The starting design was an antibody Fv set against thioredoxin from Buchnera aphidicola, with loops from both its heavy and light chains resting on a surface made mostly of target loops. All structures and binding changes described here came from computational prediction, and none was measured experimentally.

Target sequence: MNNNNIIIVTDKNFETLVLEEKKPVLVDFWAPWCNPCKILSPILEEIAQEYIKTIVIAKINVDENPNIAPQYSIRGIPTLLFFKEGNLLGTKVGALSKLELKNFLDTHLNK

Starting design: VH: EVQLVQSGAEVKKPGESLKISCKGSGYIRKSDMIGWVRQMPGKGLEWMGLIYLYSSYTEYSPSFQGQVTISADKSITTAYLQWSSLKASDTAMYYCARLILKSTRIVDSWGQGTLVTVSS VL: DIVMTQTPLSSPVTLGQPASISCRSSQSLVFSPGLYFLSWLQQRPGQPPRLLIYEASNRFSGVPDRFSGSGAGTDFTLKISRVEAEDVGVYYCMQSLEPPDTFGGGTKVEIK

Modelled complex:
Amino acid sequence: MNNNNIIIVTDKNFETLVLEEKKPVLVDFWAPWCNPCKILSPILEEIAQEYIKTIVIAKINVDENPNIAPQYSIRGIPTLLFFKEGNLLGTKVGALSKLELKNFLDTHLNK
Amino acid sequence: EVQLVQSGAEVKKPGESLKISCKGSGYIRKSDMIGWVRQMPGKGLEWMGLIYLYSSYTEYSPSFQGQVTISADKSITTAYLQWSSLKASDTAMYYCARLILKSTRIVDSWGQGTLVTVSS
Amino acid sequence: DIVMTQTPLSSPVTLGQPASISCRSSQSLVFSPGLYFLSWLQQRPGQPPRLLIYEASNRFSGVPDRFSGSGAGTDFTLKISRVEAEDVGVYYCMQSLEPPDTFGGGTKVEIK
Repeated sequence: MNNNNIIIVTDKNFETLVLEEKKPVLVDFWAPWCNPCKILSPILEEIAQEYIKTIVIAKINVDENPNIAPQYSIRGIPTLLFFKEGNLLGTKVGALSKLELKNFLDTHLNK
Repeated sequence: EVQLVQSGAEVKKPGESLKISCKGSGYIRKSDMIGWVRQMPGKGLEWMGLIYLYSSYTEYSPSFQGQVTISADKSITTAYLQWSSLKASDTAMYYCARLILKSTRIVDSWGQGTLVTVSS
Repeated sequence: DIVMTQTPLSSPVTLGQPASISCRSSQSLVFSPGLYFLSWLQQRPGQPPRLLIYEASNRFSGVPDRFSGSGAGTDFTLKISRVEAEDVGVYYCMQSLEPPDTFGGGTKVEIK
């Protein structure tokens, strides 16, 4: 519940915490001024609890970390990137419902 | 408020090189981008590409990839558009524009334009 | 590339009357409900473009409320409720969902 599997990533630790992570990682690209990001945040907390043994949820603030988002052509926020074993397997743009997010995750977890 | 000031008009001959500039002033976020847009005489707007000012990552529209170079000097908040060998067909007005991330990417500020004329 | 198709190409309008400009994209520009990767730009004669509407329906700062944007999915509309002399120019829609960013062909608004 407290400190579920949501980790804070930065330009400096993205490789270690996302690309080198053994579990699949869902990365949320967000900013404090982004209202759709605020809608998604509580959904991510619920998902982190439900998938606690299966995935890691990571968040990166694009206003504070200028180097990662350009590498992945982030064109709007929120954007969710799904990584497995260091490989980008899926992208979703915009705020999702909890059901949409679960369907996205389950699709990539079965690969 | 951001202002974008471009370098002045250029008259060139085919085969010459050129580097034009777009200097920003005001508040710049680390995620801000400068894009370049071509408008040929009497024609519409064409997206050329952009650069992220802080990371220096570039995106090029496929039709401009290899035709121009986009670069930046973040210490003076300036983006550049550069040709190694101009053609007469490069005659156009060139605008720079700032892109910001709101929820989506938007172009919120435009430079005054740089007219480039290439003729023998 | 996402193709942006504007109609009409030219919109001569009597001063004080409404104008309506249509933009259709080759694929959905949805970001989230009610928000789209779609902007409207105005270019007055001899001037650089300026932003009017972003995310399909949000007026940019300093834009008069006679300008409004609407639409969803692939079909978007810019309306000018009462055209004034200063509204003469070319209007462009622009998408930024998928690289490369692309513009519509433009719609010239002029006073007849």

Numbering is sequential along each chain, and binder residues are always marked heavy or light. Target Arg75 was closely surrounded: heavy Glu59 and light Asp101 formed salt bridges with it, while light Phe37, light Pro99 and heavy Arg105 lay against it. Heavy Ser103 and Arg105 made backbone-to-backbone hydrogen bonds with target Ile77 and Arg75, respectively.

Heavy Tyr52, Tyr54 and Tyr57 covered the target's Pro66 and Pro70, and heavy Arg29 and Leu101 met its Trp33. Light Phe31 spread across target Pro36, Gly76, Ile77, Val93 and Gly94. Each round mutated the current lead, which at first was this design.

Round 1 made heavy Y52N, and predicted affinity decreased sharply. The tyrosine had rested on target Pro70, whereas the asparagine only grazed target Pro66. Heavy Met33 picked up contact with target Pro70, but this did not compensate. Aromatic rings pair well with proline, and a short polar amide probably could not supply the same surface.

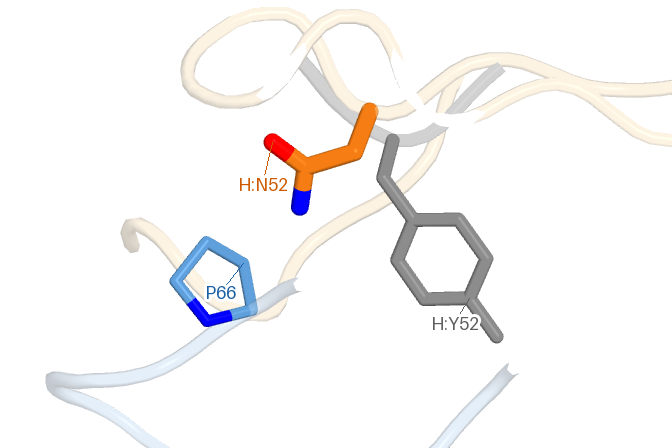
Heavy Y52N near target Pro66, with the old binder laid onto the new pose, the old side chain gray, the new one orange and the target residue blue. Here and below, any dashes link polar atoms that lie close in one sampled model; some don't hold up in repeat predictions, and the text doesn't count them.

Round 2 combined heavy Y57N, heavy K102Y and light D101Q, a set predicted to be deleterious. Light Gln101 lost the salt bridge to target Arg75, and the one from heavy Glu59 disappeared too. Heavy Asn57 kept target Pro70 but gave up Gln71, while heavy Tyr102 replaced heavy Ser103 as the backbone partner of target Ile77. Leaving the arginine without either salt bridge was a plausible cost, though no mutation was isolated.

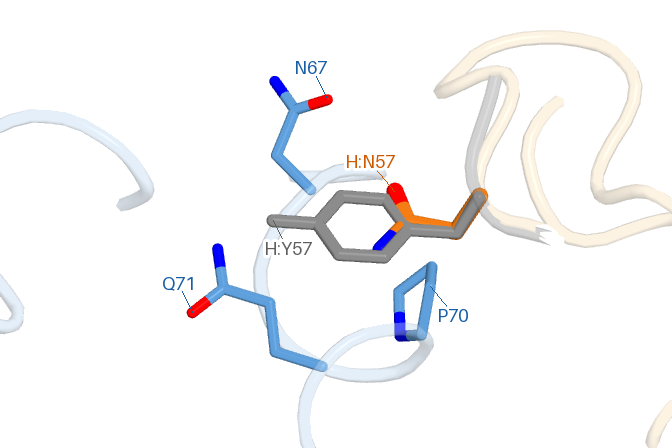
Heavy Y57N with target Asn67, Pro70 and Gln71.

With heavy Y57F, heavy R105F and light P99D in round 3, predicted affinity increased. Heavy Phe105 retained the packing and backbone hydrogen bond with target Arg75, without placing a second positive charge beside it. Heavy Phe57 stayed on target Pro70 but left Gln71, and light Asp99 had only a faint contact with target Arg75. Relief of charge repulsion was a reasonable explanation, although the individual contributions were unknown. All three mutations were carried into the current lead.

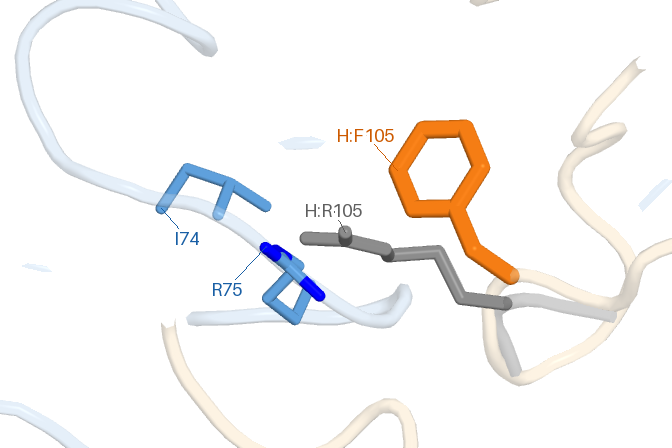
Heavy R105F beside target Ile74 and Arg75.

Light E98Q, in round 4, was predicted to be neutral. Glutamate and glutamine alike only brushed target Arg75, suggesting that this peripheral negative charge contributed little. The mutation was not kept.

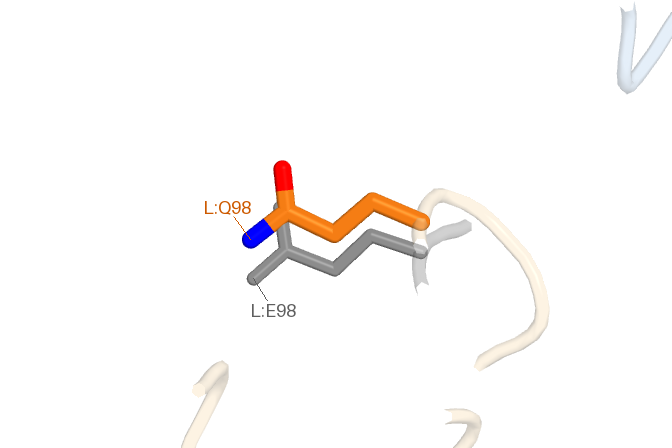
Light E98Q, with no target residue near enough to draw.

Round 5 tried heavy S31Y, heavy L101F and light S32Y, which gave a large decrease in predicted affinity. Heavy Ser31 had only skimmed target Val62 and Asp63 in the current lead, whereas the tyrosine lay across target Val62, Pro66, Ala69 and Pro70. Heavy Phe101 kept target Trp33 and Gly76 but lost Ile77, and light Tyr32 remained marginal. The larger rings may have fitted poorly, but the contacts did not clearly explain so large a loss.

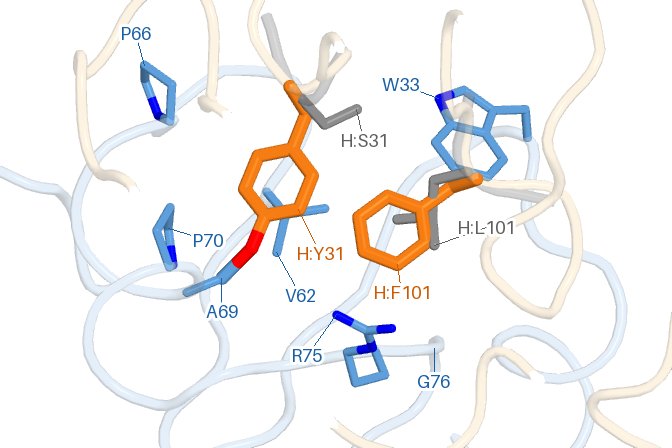
Heavy L101F and S31Y among target Trp33, Val62, Pro66, Pro70 and Gly76.

Heavy S31R, Y52F and F105V followed in round 6 and were predicted to be strongly deleterious. Heavy Arg31 gained a salt bridge to target Asp63 and leaned on Trp33, which lost its contact with heavy Arg29. Heavy Phe52 and Val105 preserved their predecessors' contacts. Competition for the tryptophan, the missing tyrosine hydroxyl or thinner cover over target Arg75 could each have outweighed the new salt bridge.

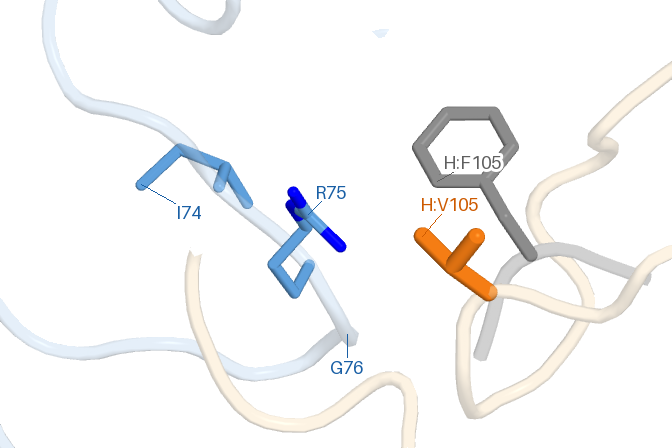
Heavy F105V next to target Ile74, Arg75 and Gly76.

In round 7, heavy K30R, heavy S55Q and light F31Q left predicted affinity about the same. Light Gln31 retained target Val93 but lost Gly76, Ile77 and Gly94. Heavy Arg30 kept target Pro66 while leaving Asp63 and Glu64, and heavy Gln55 still met target Asn67. New contacts from light Phe37 to target Gly76 and from heavy Phe57 to target Gln71 may have offset the losses. The current lead stayed in place.

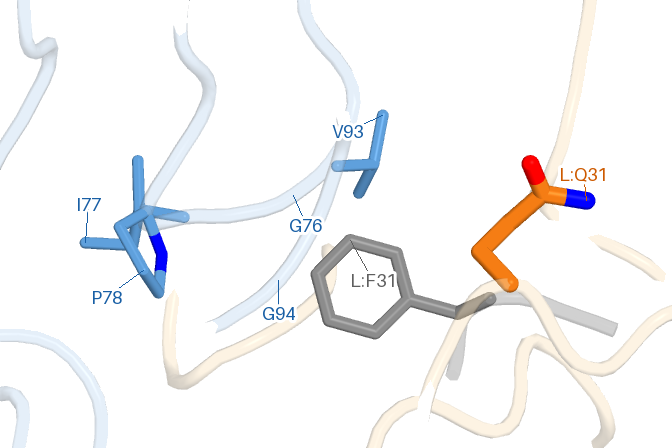
Light F31Q with target Gly76, Ile77, Pro78, Val93 and Gly94.

Round 8 brought together heavy Y52N, heavy Y54L and light S32R, and predicted affinity decreased greatly. The modelled pose was too uncertain for new contacts to be read. The two tyrosines had covered target Pro70 and Pro66, while light Ser32 had scarcely reached target Gly94. Since heavy Y52N had been costly by itself, the result said little about its companions.

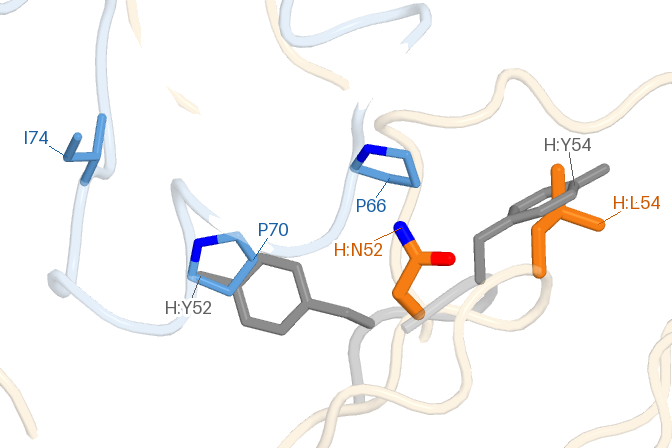
Heavy Y52N and Y54L with target Pro66, Pro70 and Ile74.

Round 9 tested heavy F57R alone, and it was predicted to be deleterious. The arginine still lay against target Pro70, so the difference presumably came from the character of that contact. A flexible, charged side chain seemed a poorer partner for proline than an aromatic ring, a reading also compatible with the asparagine in round 2.

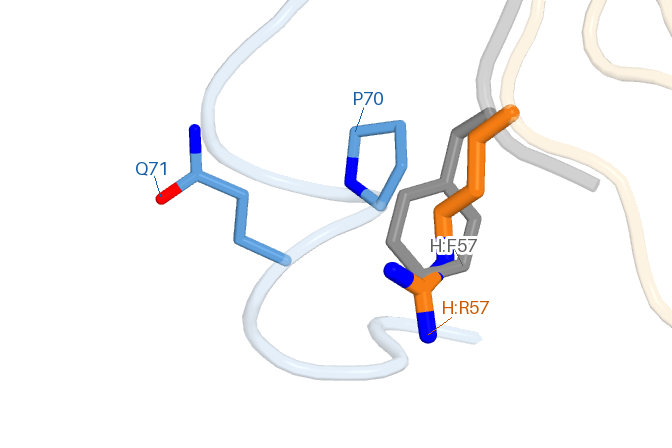
Heavy F57R beside target Pro70 and Gln71.

Heavy S31R, heavy T104R and light D101T made up round 10, which was predicted to be highly deleterious. No reliable pose emerged. Heavy Thr104 had sat at the fringe of target Arg75 and Gly76, and light Asp101 had formed a salt bridge with that arginine. Adding positive charge nearby while removing an acidic partner could have made the site repulsive, though this remained an inference from the earlier structure.

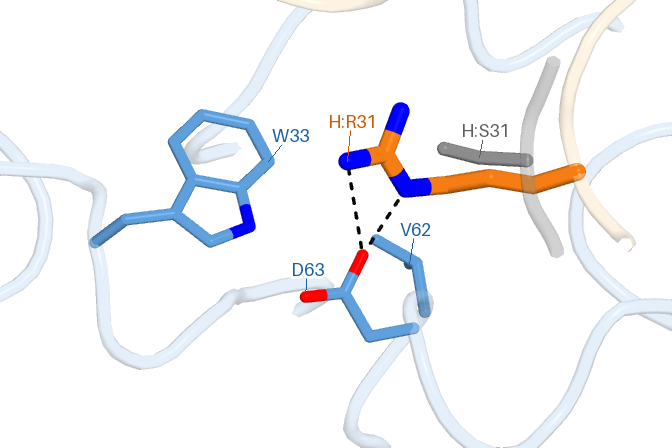
Heavy S31R with target Trp33, Val62 and Asp63.

Round 11 introduced heavy Y54W, heavy S103M and light D101S, and predicted affinity decreased. Heavy Trp54 stayed on target Pro66, while heavy Met103 kept the backbone bond to target Ile77 and added contact with Pro36. Light Ser101 lost its hold on target Arg75, and light Asp99 formed a salt bridge in its place. The substitute bridge may have been less favorable, or the bulkier heavy-chain residues may have carried their own cost.

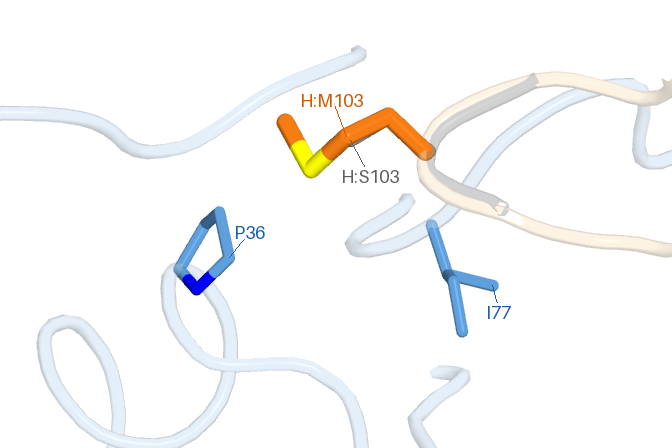
Heavy S103M near target Pro36 and Ile77.

The single mutation in round 12, light L97K, was predicted to be beneficial. Leucine and lysine each made only glancing contact with target Arg75, and the one gain lay elsewhere, between heavy Phe57 and target Gln71. That contact had also appeared in unsuccessful rounds, so it did not explain the result well. Light Lys97 became part of the current lead.

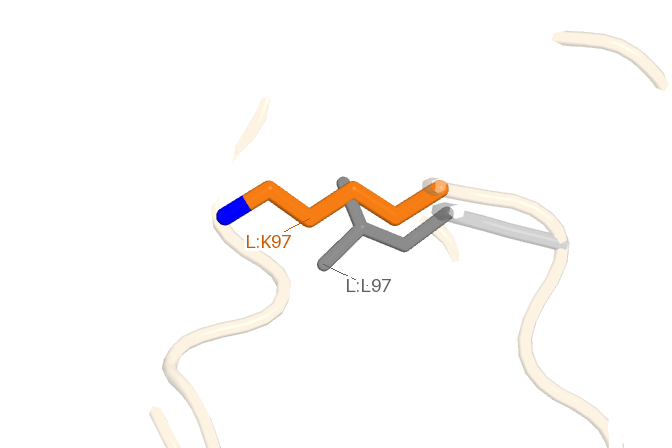
Light L97K, with no target residue within drawing range.

Round 13 applied heavy S103F, light F31I and light K97Y, producing a steep decrease in predicted affinity. Light Ile31 had no stable contact where the phenylalanine had covered target Gly76, Ile77, Val93 and Gly94. Heavy Phe103 kept the backbone bond to target Ile77 and reached Pro36, while light Tyr97 stayed peripheral. Uncovering that patch may have mattered more than in round 7, where glutamine held part of it, but this set also removed the beneficial lysine.

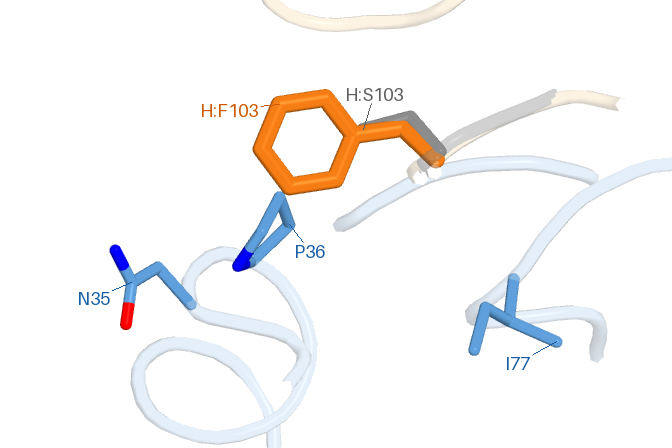
Heavy S103F alongside target Asn35, Pro36 and Ile77.

In round 14, heavy I28F, heavy S31T and light F37Y increased predicted affinity. Heavy Thr31 settled against target Val62, which the serine had only grazed, plausibly because its extra methyl group suited a small hydrophobic neighbor. Light Tyr37 kept a ring against target Arg75, and heavy Phe28, like the isoleucine, had no consistent target contact. Heavy Phe105 lost its backbone bond to target Arg75. The three mutations entered the current lead together, with their separate effects unresolved.

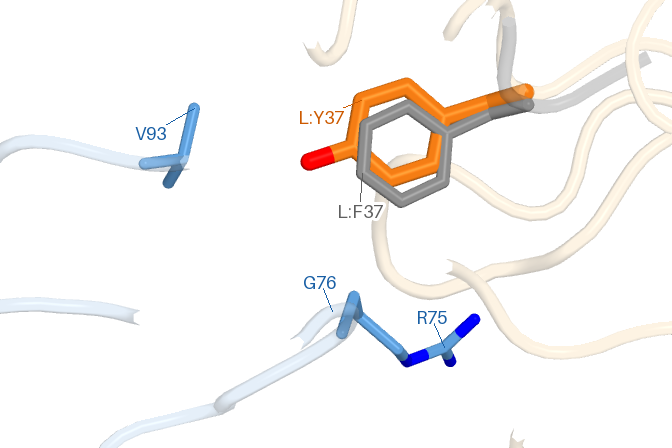
Light F37Y with target Arg75, Gly76 and Val93.

Round 15 made heavy T31S, light S96T and light D99P, a combination predicted to be neutral. Heavy Ser31 loosened the contact with target Val62, light Thr96 preserved a backbone hydrogen bond to target Arg75, and light Pro99 only skirted target Ser73 and Arg75. Unless opposing effects cancelled, neither heavy Thr31 nor light Asp99 was essential to the earlier gains. The current lead was retained.

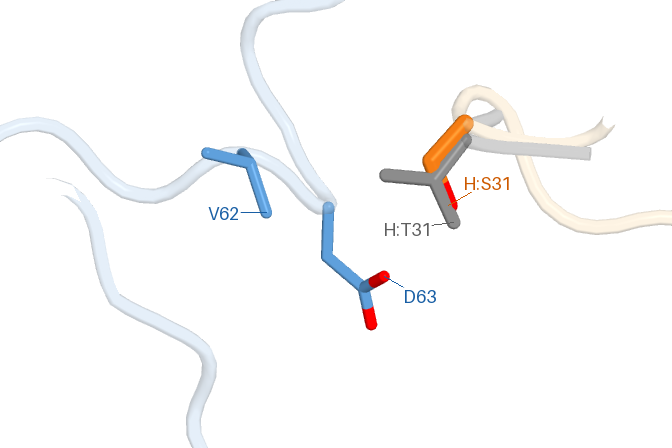
Heavy T31S next to target Val62 and Asp63.

Heavy R29K, light F31K and light D101R, in round 16, were predicted to be severely deleterious. Light Arg101 put a positive charge beside target Arg75 where a salt bridge had been, and light Ser96 lost its backbone bond to the same residue. Light Lys31 kept only target Val93, and heavy Lys29 hardly reached target Trp33. Charge repulsion was a likely cause, perhaps compounded by the reduced packing.

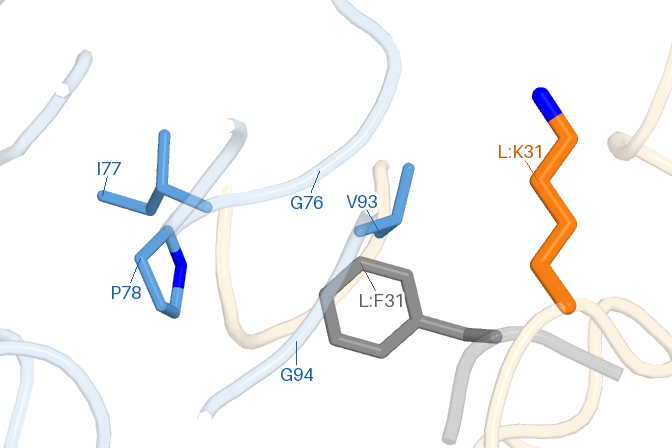
Light F31K with target Gly76, Ile77, Pro78, Val93 and Gly94.

The best design overall was the one from round 14, with predicted affinity far above that of the start. It carried heavy I28F, S31T, Y57F and R105F with light F37Y, L97K and P99D, and its interface was modelled with confidence.

Final design: VH: EVQLVQSGAEVKKPGESLKISCKGSGYFRKTDMIGWVRQMPGKGLEWMGLIYLYSSFTEYSPSFQGQVTISADKSITTAYLQWSSLKASDTAMYYCARLILKSTFIVDSWGQGTLVTVSS VL: DIVMTQTPLSSPVTLGQPASISCRSSQSLVFSPGLYYLSWLQQRPGQPPRLLIYEASNRFSGVPDRFSGSGAGTDFTLKISRVEAEDVGVYYCMQSKEDPDTFGGGTKVEIK

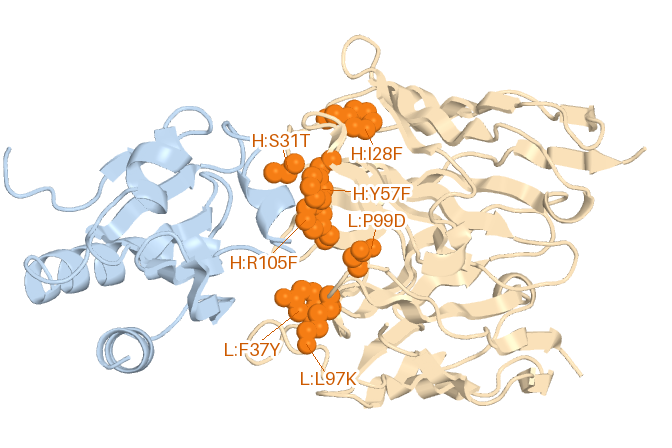
The whole final complex, with the target pale blue, the binder pale orange and side chains that differ from the start as orange spheres.

Taken together, the predictions favored acidic and aromatic partners around target Arg75: salt bridges from heavy Glu59 and light Asp101, rings at heavy 105 and light 37, and a backbone hydrogen bond from light Ser96. They also favored aromatic residues over target Pro70 at heavy 52 and 57, both supported by single mutations, with heavy Tyr54 covering target Pro66. Heavy Arg29 and Leu101 held target Trp33, heavy Ser103 paired with the backbone of target Ile77, and a small serine or threonine suited heavy 31. Light Phe31 covered the patch around target Val93, although glutamine was tolerated in one combination, and lysine was preferred to leucine at light 97 for unclear reasons.

The predictions disfavored asparagine at heavy 52 and arginine at heavy 57. On the less direct evidence of combined mutations, they also argued against replacing light Asp101, putting arginine at light 101 or heavy 104 or 105, and placing bulky side chains at heavy 31 or 103, even when these made additional contacts.